The target is glutathione S-transferase from Novosphingobium sp. AP12.

Target sequence: MMQLLVPSWYPYQCLGRALDEMLGEPLARAPADANVAAEHVGEHWQFIALLDGGEPVLGTTAIGEALDRRYPTRRIIGIDPIGRAEVRAHVSRIEEMFWCLVMADMPDHPGFGRPLWNDGSGARERMLEEVPWRMDTIELFAAKRTTRFLSGELPSIADAFLAALLNTAAHQGIGPLLLRPSLQRWAAENGQGRPFTINT

Starting nanobody binder, numbered sequentially along the chain: EVQLVESGGGQVETGGSLRLSCQASGSISSFFVMAWFRQRPGKEREFVATIFRRGGSTTYGSSVKGRFTISRDNAKSTVYLQMNSLKPEDTAVYYCYANKGRSSSWGQGTQVTVSS

In silico complex, binder last:
Amino acid sequence: MMQLLVPSWYPYQCLGRALDEMLGEPLARAPADANVAAEHVGEHWQFIALLDGGEPVLGTTAIGEALDRRYPTRRIIGIDPIGRAEVRAHVSRIEEMFWCLVMADMPDHPGFGRPLWNDGSGARERMLEEVPWRMDTIELFAAKRTTRFLSGELPSIADAFLAALLNTAAHQGIGPLLLRPSLQRWAAENGQGRPFTINT
Amino acid sequence: EVQLVESGGGQVETGGSLRLSCQASGSISSFFVMAWFRQRPGKEREFVATIFRRGGSTTYGSSVKGRFTISRDNAKSTVYLQMNSLKPEDTAVYYCYANKGRSSSWGQGTQVTVSS
Repeated sequence: MMQLLVPSWYPYQCLGRALDEMLGEPLARAPADANVAAEHVGEHWQFIALLDGGEPVLGTTAIGEALDRRYPTRRIIGIDPIGRAEVRAHVSRIEEMFWCLVMADMPDHPGFGRPLWNDGSGARERMLEEVPWRMDTIELFAAKRTTRFLSGELPSIADAFLAALLNTAAHQGIGPLLLRPSLQRWAAENGQGRPFTINT
Repeated sequence: EVQLVESGGGQVETGGSLRLSCQASGSISSFFVMAWFRQRPGKEREFVATIFRRGGSTTYGSSVKGRFTISRDNAKSTVYLQMNSLKPEDTAVYYCYANKGRSSSWGQGTQVTVSS
């Protein structure tokens, strides 16, 4: 039975919701019990995980591949080699930006702790300085699309991560800094519950 | 909460210049980032420029790069937007934005009108 392990931490809650919205139906949730989580992914799990009767699936693209195998007509990871490469490229750029937001907002958490965040002035700002140029790059490639979604007429894992990115930024109070013209069109078309809910 | 007040808007001819100011009610040295946005008639609010506290690094929207310059003066608690080579499509309400942690503040906006 396919189940999603979703940490209580806000960025991963955003991703879990975006996956549900991409699919048009909620994925079953694994119990949030710490013993069950540690049994499957270890005590340091800070990422969403897909459980499907075997080893836990971690990582954005890996979850997308597993969902694509389960829902082959949804085109979750693209249709052909070029389309699949395009989806993976979008995911790579979006996930790197998502990581910057995670790091900017998590100075003292286990597994992410760094001495620099103890000074209160340097590391968070350094991560946020990545926002403008990384968003320009995401925008550049989003602007090349000729389809409703980033890579096709159906939402892919790249679209789910874009929704999660924008909602995470909104929660951090920096949502406006991520918006660009093509991404605003994407959000207007796809972020009014069709399928995603985007709070900016 | 810190209040932001924009000023310096007005009417100017194509090719002209304006300097917008954003006065904060408290110290701006505590904000991680300050920015200018604009909302053109019938359009969504869009990014114009940012300035970060650390290192003073700046970024610009593609439509204004090379023409607009954002700067800050911590002693005066003020952020500026120097707008040169203005075009009719720069006509908009310009908003000042500031972020510290999960808190953000917006100004009320100042109108800029660029006439042909």

Every structure described here, and every gain or loss in binding, is a computational estimate rather than a measurement.

The first round tries F52W/R53K/R102W. In the starting binder, F52 rests on target L128, E129 and P132, while R53 and R102 form salt bridges with target E125 and D105, respectively. Would this variant outcompete the parent sequence, the best design so far? No, it is predicted to lose badly. No reliable binding pose emerges. The bulky tryptophans may fit poorly, and W102 cannot form a salt bridge, but no single mutation can be blamed.

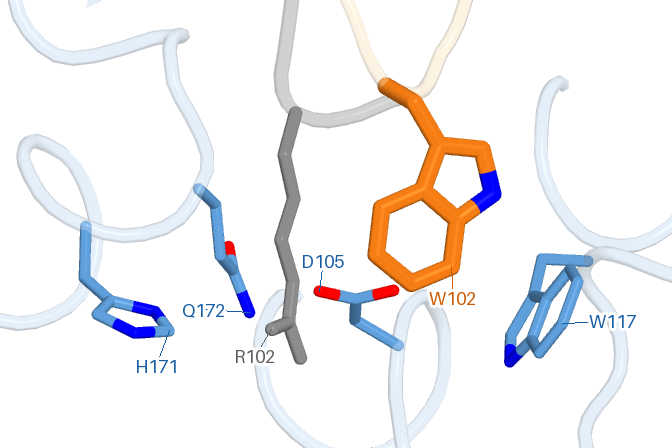
R102W is shown near target D105, H171 and Q172, with the old side chain gray, the new one orange and target residues blue. Here and below, any dashes link polar atoms that lie close in one sampled model; the discussion ignores those that don't recur across predictions.

Binder A35 grazes target L177, and binder R53 pairs with target E125. How would you describe the impact of A35E/R53L on binding? Strongly negative, by prediction. The binder cannot be placed with confidence. Plausibly, leucine forfeits the charge pair while glutamate puts an acid beside a hydrophobic side chain.

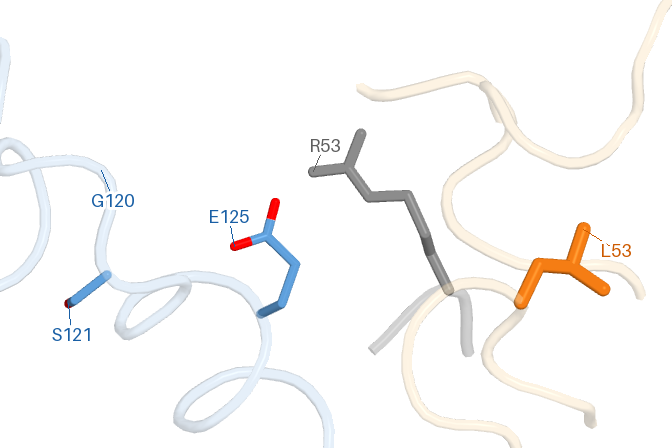
R53L is shown with target G120, S121 and E125.

R53N/S57G changes the same arginine, along with a binder serine that brushes target E129. What is the verdict? Detrimental, as computed. Neither new residue keeps a steady hold on the target, and binder R102 stops leaning on target Q172. Asparagine is probably too short and neutral to replace arginine, and glycine may loosen CDR2.

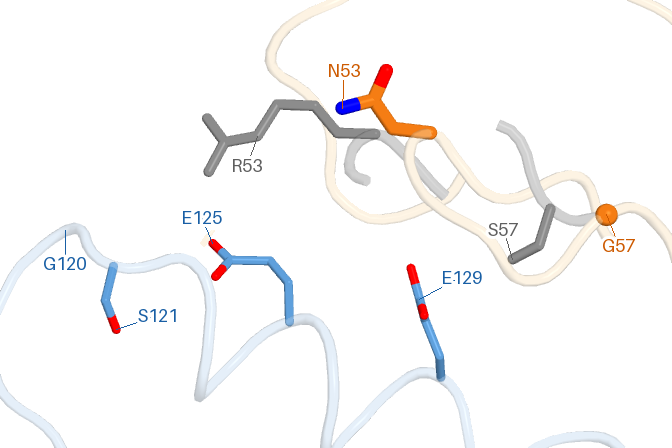
R53N/S57G is shown with target E125 and E129.

Binder F52 covers target L128, E129 and P132, and binder N99 hydrogen-bonds to the backbone of target G173. Would F52N/N99H bind any differently from the parent sequence? Yes, it is expected to bind far more weakly. Its pose is uncertain, so the reason is a guess: asparagine gives up a broad nonpolar face, and histidine may miss the backbone bond.

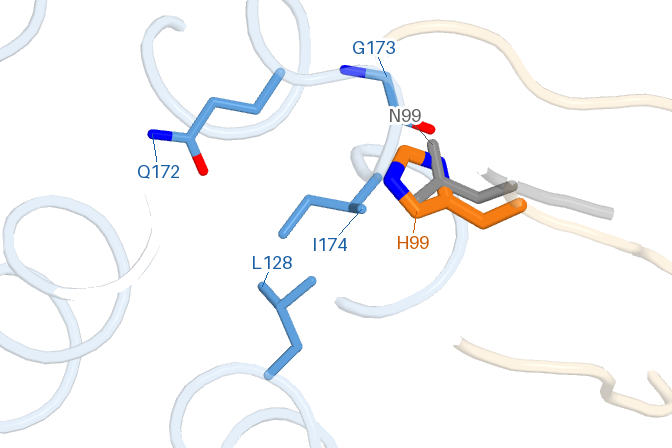
N99H is shown with target Q172, G173 and I174.

V33E/R102V replaces a binder valine lying against target L177 and the arginine that meets target D105 and Q172. Would it beat the parent sequence to the target? No, it is predicted to fall far behind. No dependable complex results. A charge against leucine and a lost salt bridge could each contribute.

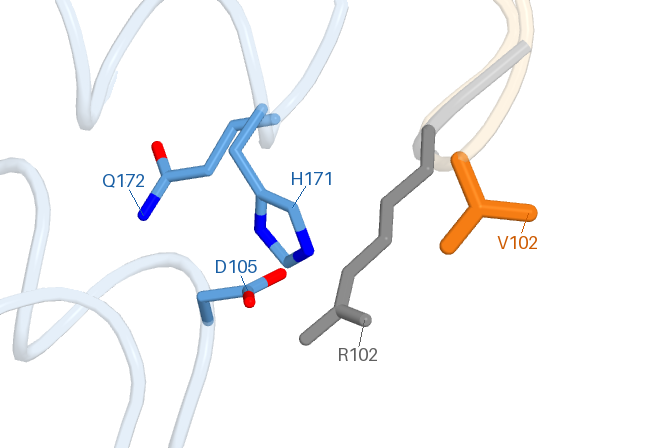
R102V, laid onto the parent's pose, is shown with target D105, H171 and Q172.

Binder Y97 hydrogen-bonds to the backbone of target G173 and lies against target P176 and L177. Binder S104 only skims G173, and binder F31 has no lasting contact. How would F31K/Y97V/S104A affect binding? Very unfavorably, in the prediction. The pose is unresolved. Y97V is the natural suspect, since valine lacks both the reach and the hydroxyl of tyrosine, though it is not tested alone.

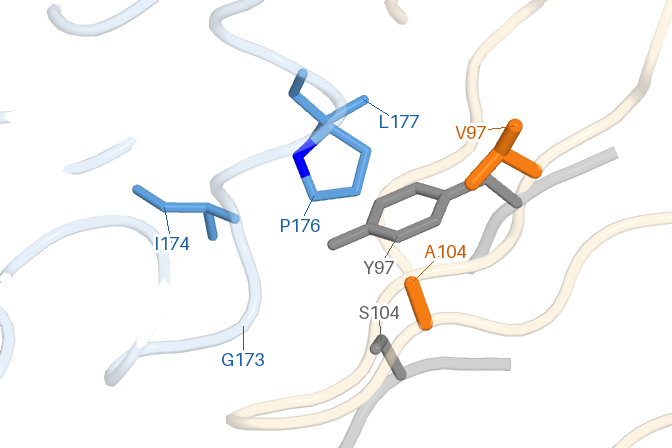
Y97V/S104A is shown with target G173, P176 and L177.

V33L/F52L keeps two binder positions hydrophobic, one facing target L177 and the other target L128, E129 and P132. Your verdict? Detrimental, according to the computation. The variant finds no convincing pose. Shape may matter as well as hydrophobicity: leucine is bulkier than valine and lacks the flat ring of phenylalanine.

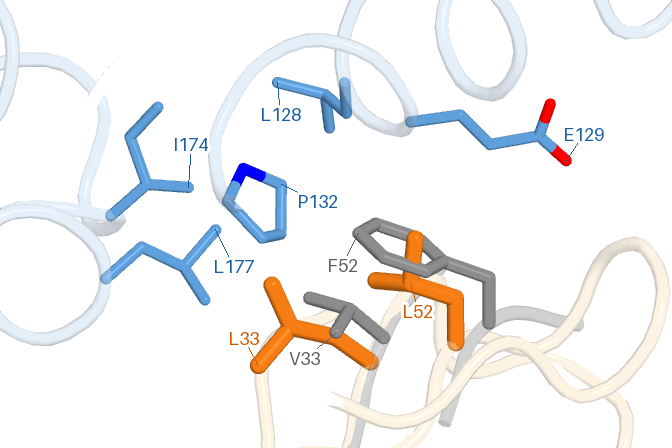
V33L/F52L is shown with target L128, E129, P132 and L177.

Binder R54 forms a salt bridge with target E129 and touches target E125 and R126, the last a like charge. Binder V33 still sits on target L177. Would V33E/R54S change how tightly the binder holds? Yes, predicted binding is much weaker. There is no trustworthy pose to inspect, but both variants carrying V33E fare badly, which suggests that an acid is unwelcome beside L177.

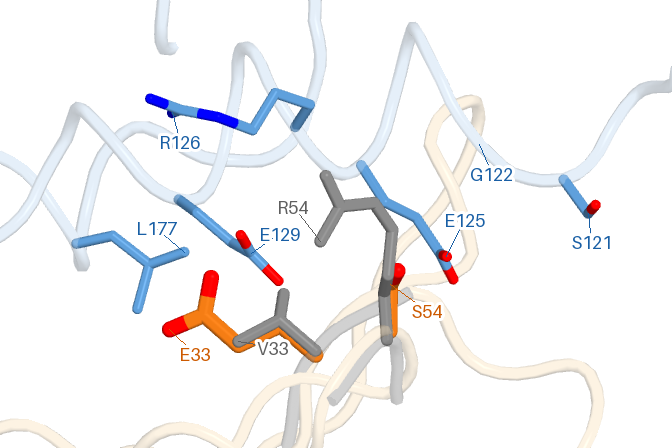
V33E/R54S, laid onto the parent's pose, is shown with target E125, R126, E129 and L177.

F32N/R54S/G55S alters that arginine, a binder glycine with no steady contact, and a CDR1 phenylalanine lying across target R124, E125 and L128. Would this variant outcompete the parent sequence? Yes, it is predicted to, and it becomes the new parent sequence. Binder N32, S54 and S55 hydrogen-bond to target R124, E125 and E129, respectively, and binder R53 trades its packing on E125 for a backbone hydrogen bond. This charged helix seems to suit polar partners, although the mutations share the credit. Since R54S is tolerated here, V33E looks the likelier culprit in the previous round.

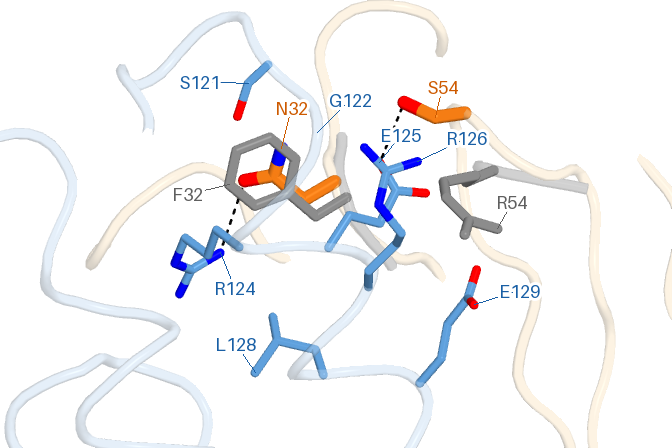
F32N/R54S is shown with target R124, E125, R126 and E129.

In CDR3, R102 now pairs with target D105, hydrogen-bonds to target H171 and leans on target Q172, while binder S104 hardly reaches target G173. How would you describe the impact of R102L/S104H? Negative, as modelled. L102 keeps the Q172 contact, H104 bonds to the G173 backbone, and binder N99 settles against target I174. These additions apparently do not repay the loss of arginine's polar interactions.

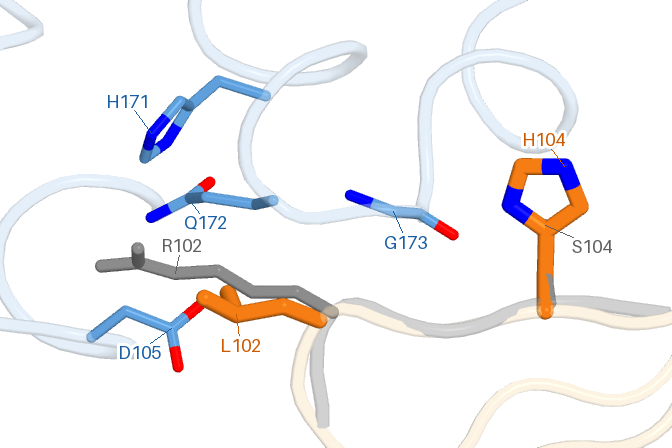
R102L/S104H is shown with target D105, H171, Q172 and G173.

T50E/Y97S changes a binder threonine lightly touching target P132 and L177, and the tyrosine beside target G173 and P176. What is the verdict? Severely detrimental, by prediction. No clear pose remains. Serine keeps a hydroxyl but is probably too short to stand in for tyrosine, and glutamate again brings charge near a nonpolar patch.

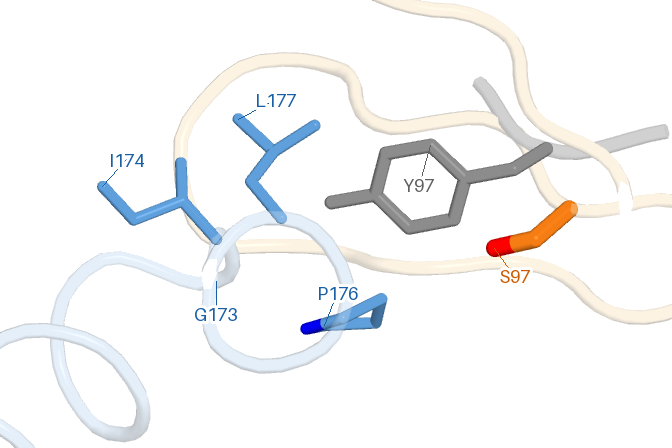
Y97S is shown with target G173, P176 and L177.

Binder A35 makes only glancing contact with target L177, and binder S54 hydrogen-bonds to target E125. Would A35L/S54R bind any differently from the parent sequence? Yes, more strongly in the prediction, and both mutations carry forward. L35 nestles against target P176 and L177. The restored R54 now lies along target G122 and E125 and bonds to the backbone of target G120.

Nearby, binder T50 gains packing on L177 as binder F37 and Y97 lose it. Binder N99 adds contacts with target Q172 and I174, and binder F47 leaves target R180. Leucine plausibly fills space that alanine leaves empty, but the repositioned arginine may help too.

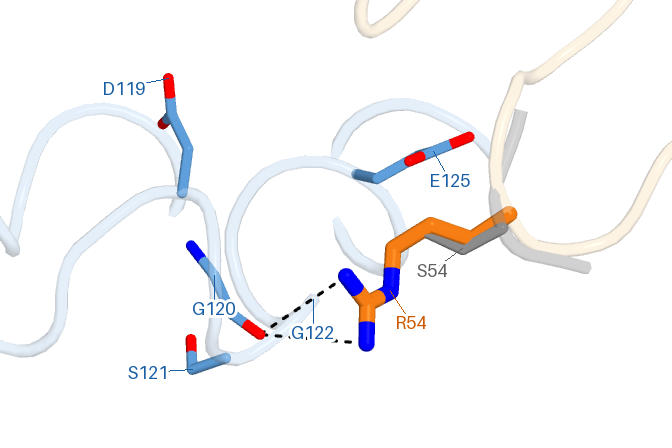
S54R is shown with target G120, G122 and E125.

Binder R53 now holds target E125 through a backbone hydrogen bond, and binder R102 pairs with target D105 while resting on target H171. Would R53K/R102S win a contest with the parent sequence? No, it is expected to lose. K53 preserves the backbone bond, whereas S102 merely brushes target Q172. That points to the loss of R102's contacts as the likelier cost.

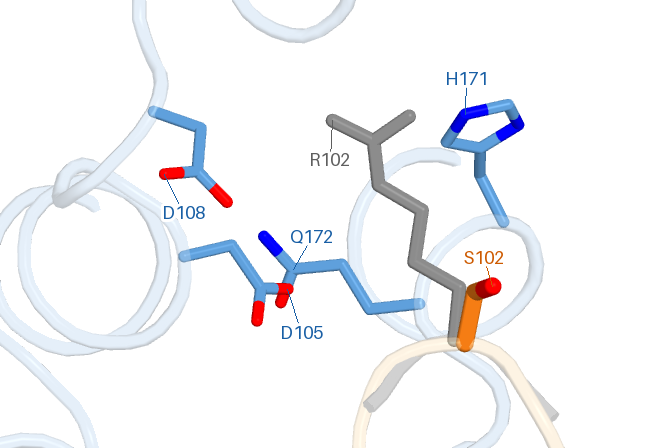
R102S is shown with target D105, H171 and Q172.

Binder S57 now hydrogen-bonds to target E129, and binder Y97 bonds to the backbone of target G173 while pressing on target P176. What impact would S57A/Y97K have? A strongly negative one, as computed. The binder has no reliable placement. Alanine cannot make serine's side-chain bond, and flexible, charged lysine is probably a poor substitute for a ring against proline.

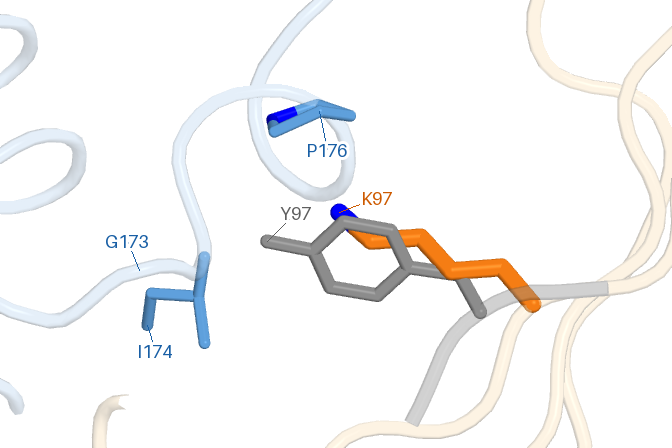
Y97K is shown with target G173, I174 and P176.

Binder N32 hydrogen-bonds to target R124, and binder S104 still just grazes target G173. Your verdict on N32E/S104K? Beneficial, by prediction, and both mutations are kept. E32 forms a salt bridge with R124 and touches target E125, while K104 lies against G173. Binder R53 packs against E125 again and binder R54 gains a salt bridge to it, although binder S57 loses its bond to target E129. Better charge pairing is a likely reason, and lysine's longer reach may contribute.

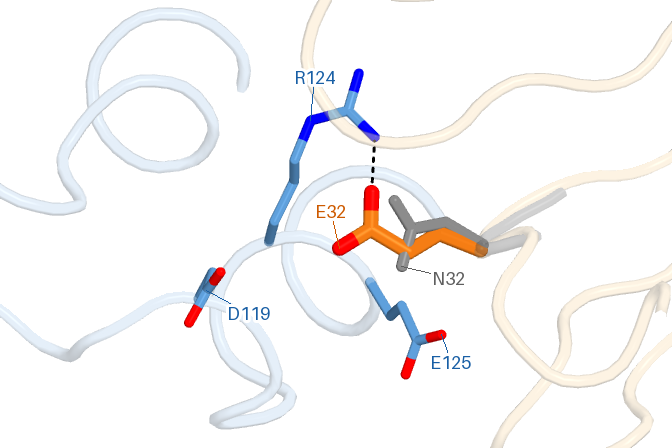
N32E is shown with target D119, R124 and E125.

This variant is the best overall and is predicted to bind far better than the start, with a confidently modelled interface. Its net mutations are F32E/A35L/G55S/S104K.

Final sequence: EVQLVESGGGQVETGGSLRLSCQASGSISSFEVMLWFRQRPGKEREFVATIFRRSGSTTYGSSVKGRFTISRDNAKSTVYLQMNSLKPEDTAVYYCYANKGRSKSWGQGTQVTVSS

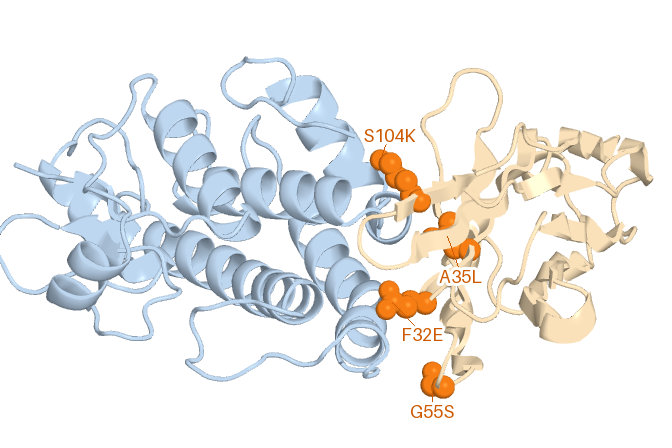
The whole final complex is shown with the target pale blue, the binder pale orange and the side chains that differ from the start as orange spheres.

The predictions favor a binder that matches the target's charged helix: glutamate at binder position 32 for target R124, arginines at 53 and 54 for target E125, and a small hydrogen-bonding residue at 55 for target E129. Binder F52 adds a flat ring over target L128 and P132, and binder R102 supplies a long positive side chain for target D105.

Around target P176 and L177, they favor uncharged packing from binder L35, F37, F47 and T50. Binder Y97 and N99 hydrogen-bond to the neighboring target backbone at G173, with binder K104 alongside. They disfavor acids at binder positions 33, 35 and 50, and replacements of binder F52, R53, Y97 or R102, even conservative ones. Because every round combines mutations, each of these single-position preferences remains an inference.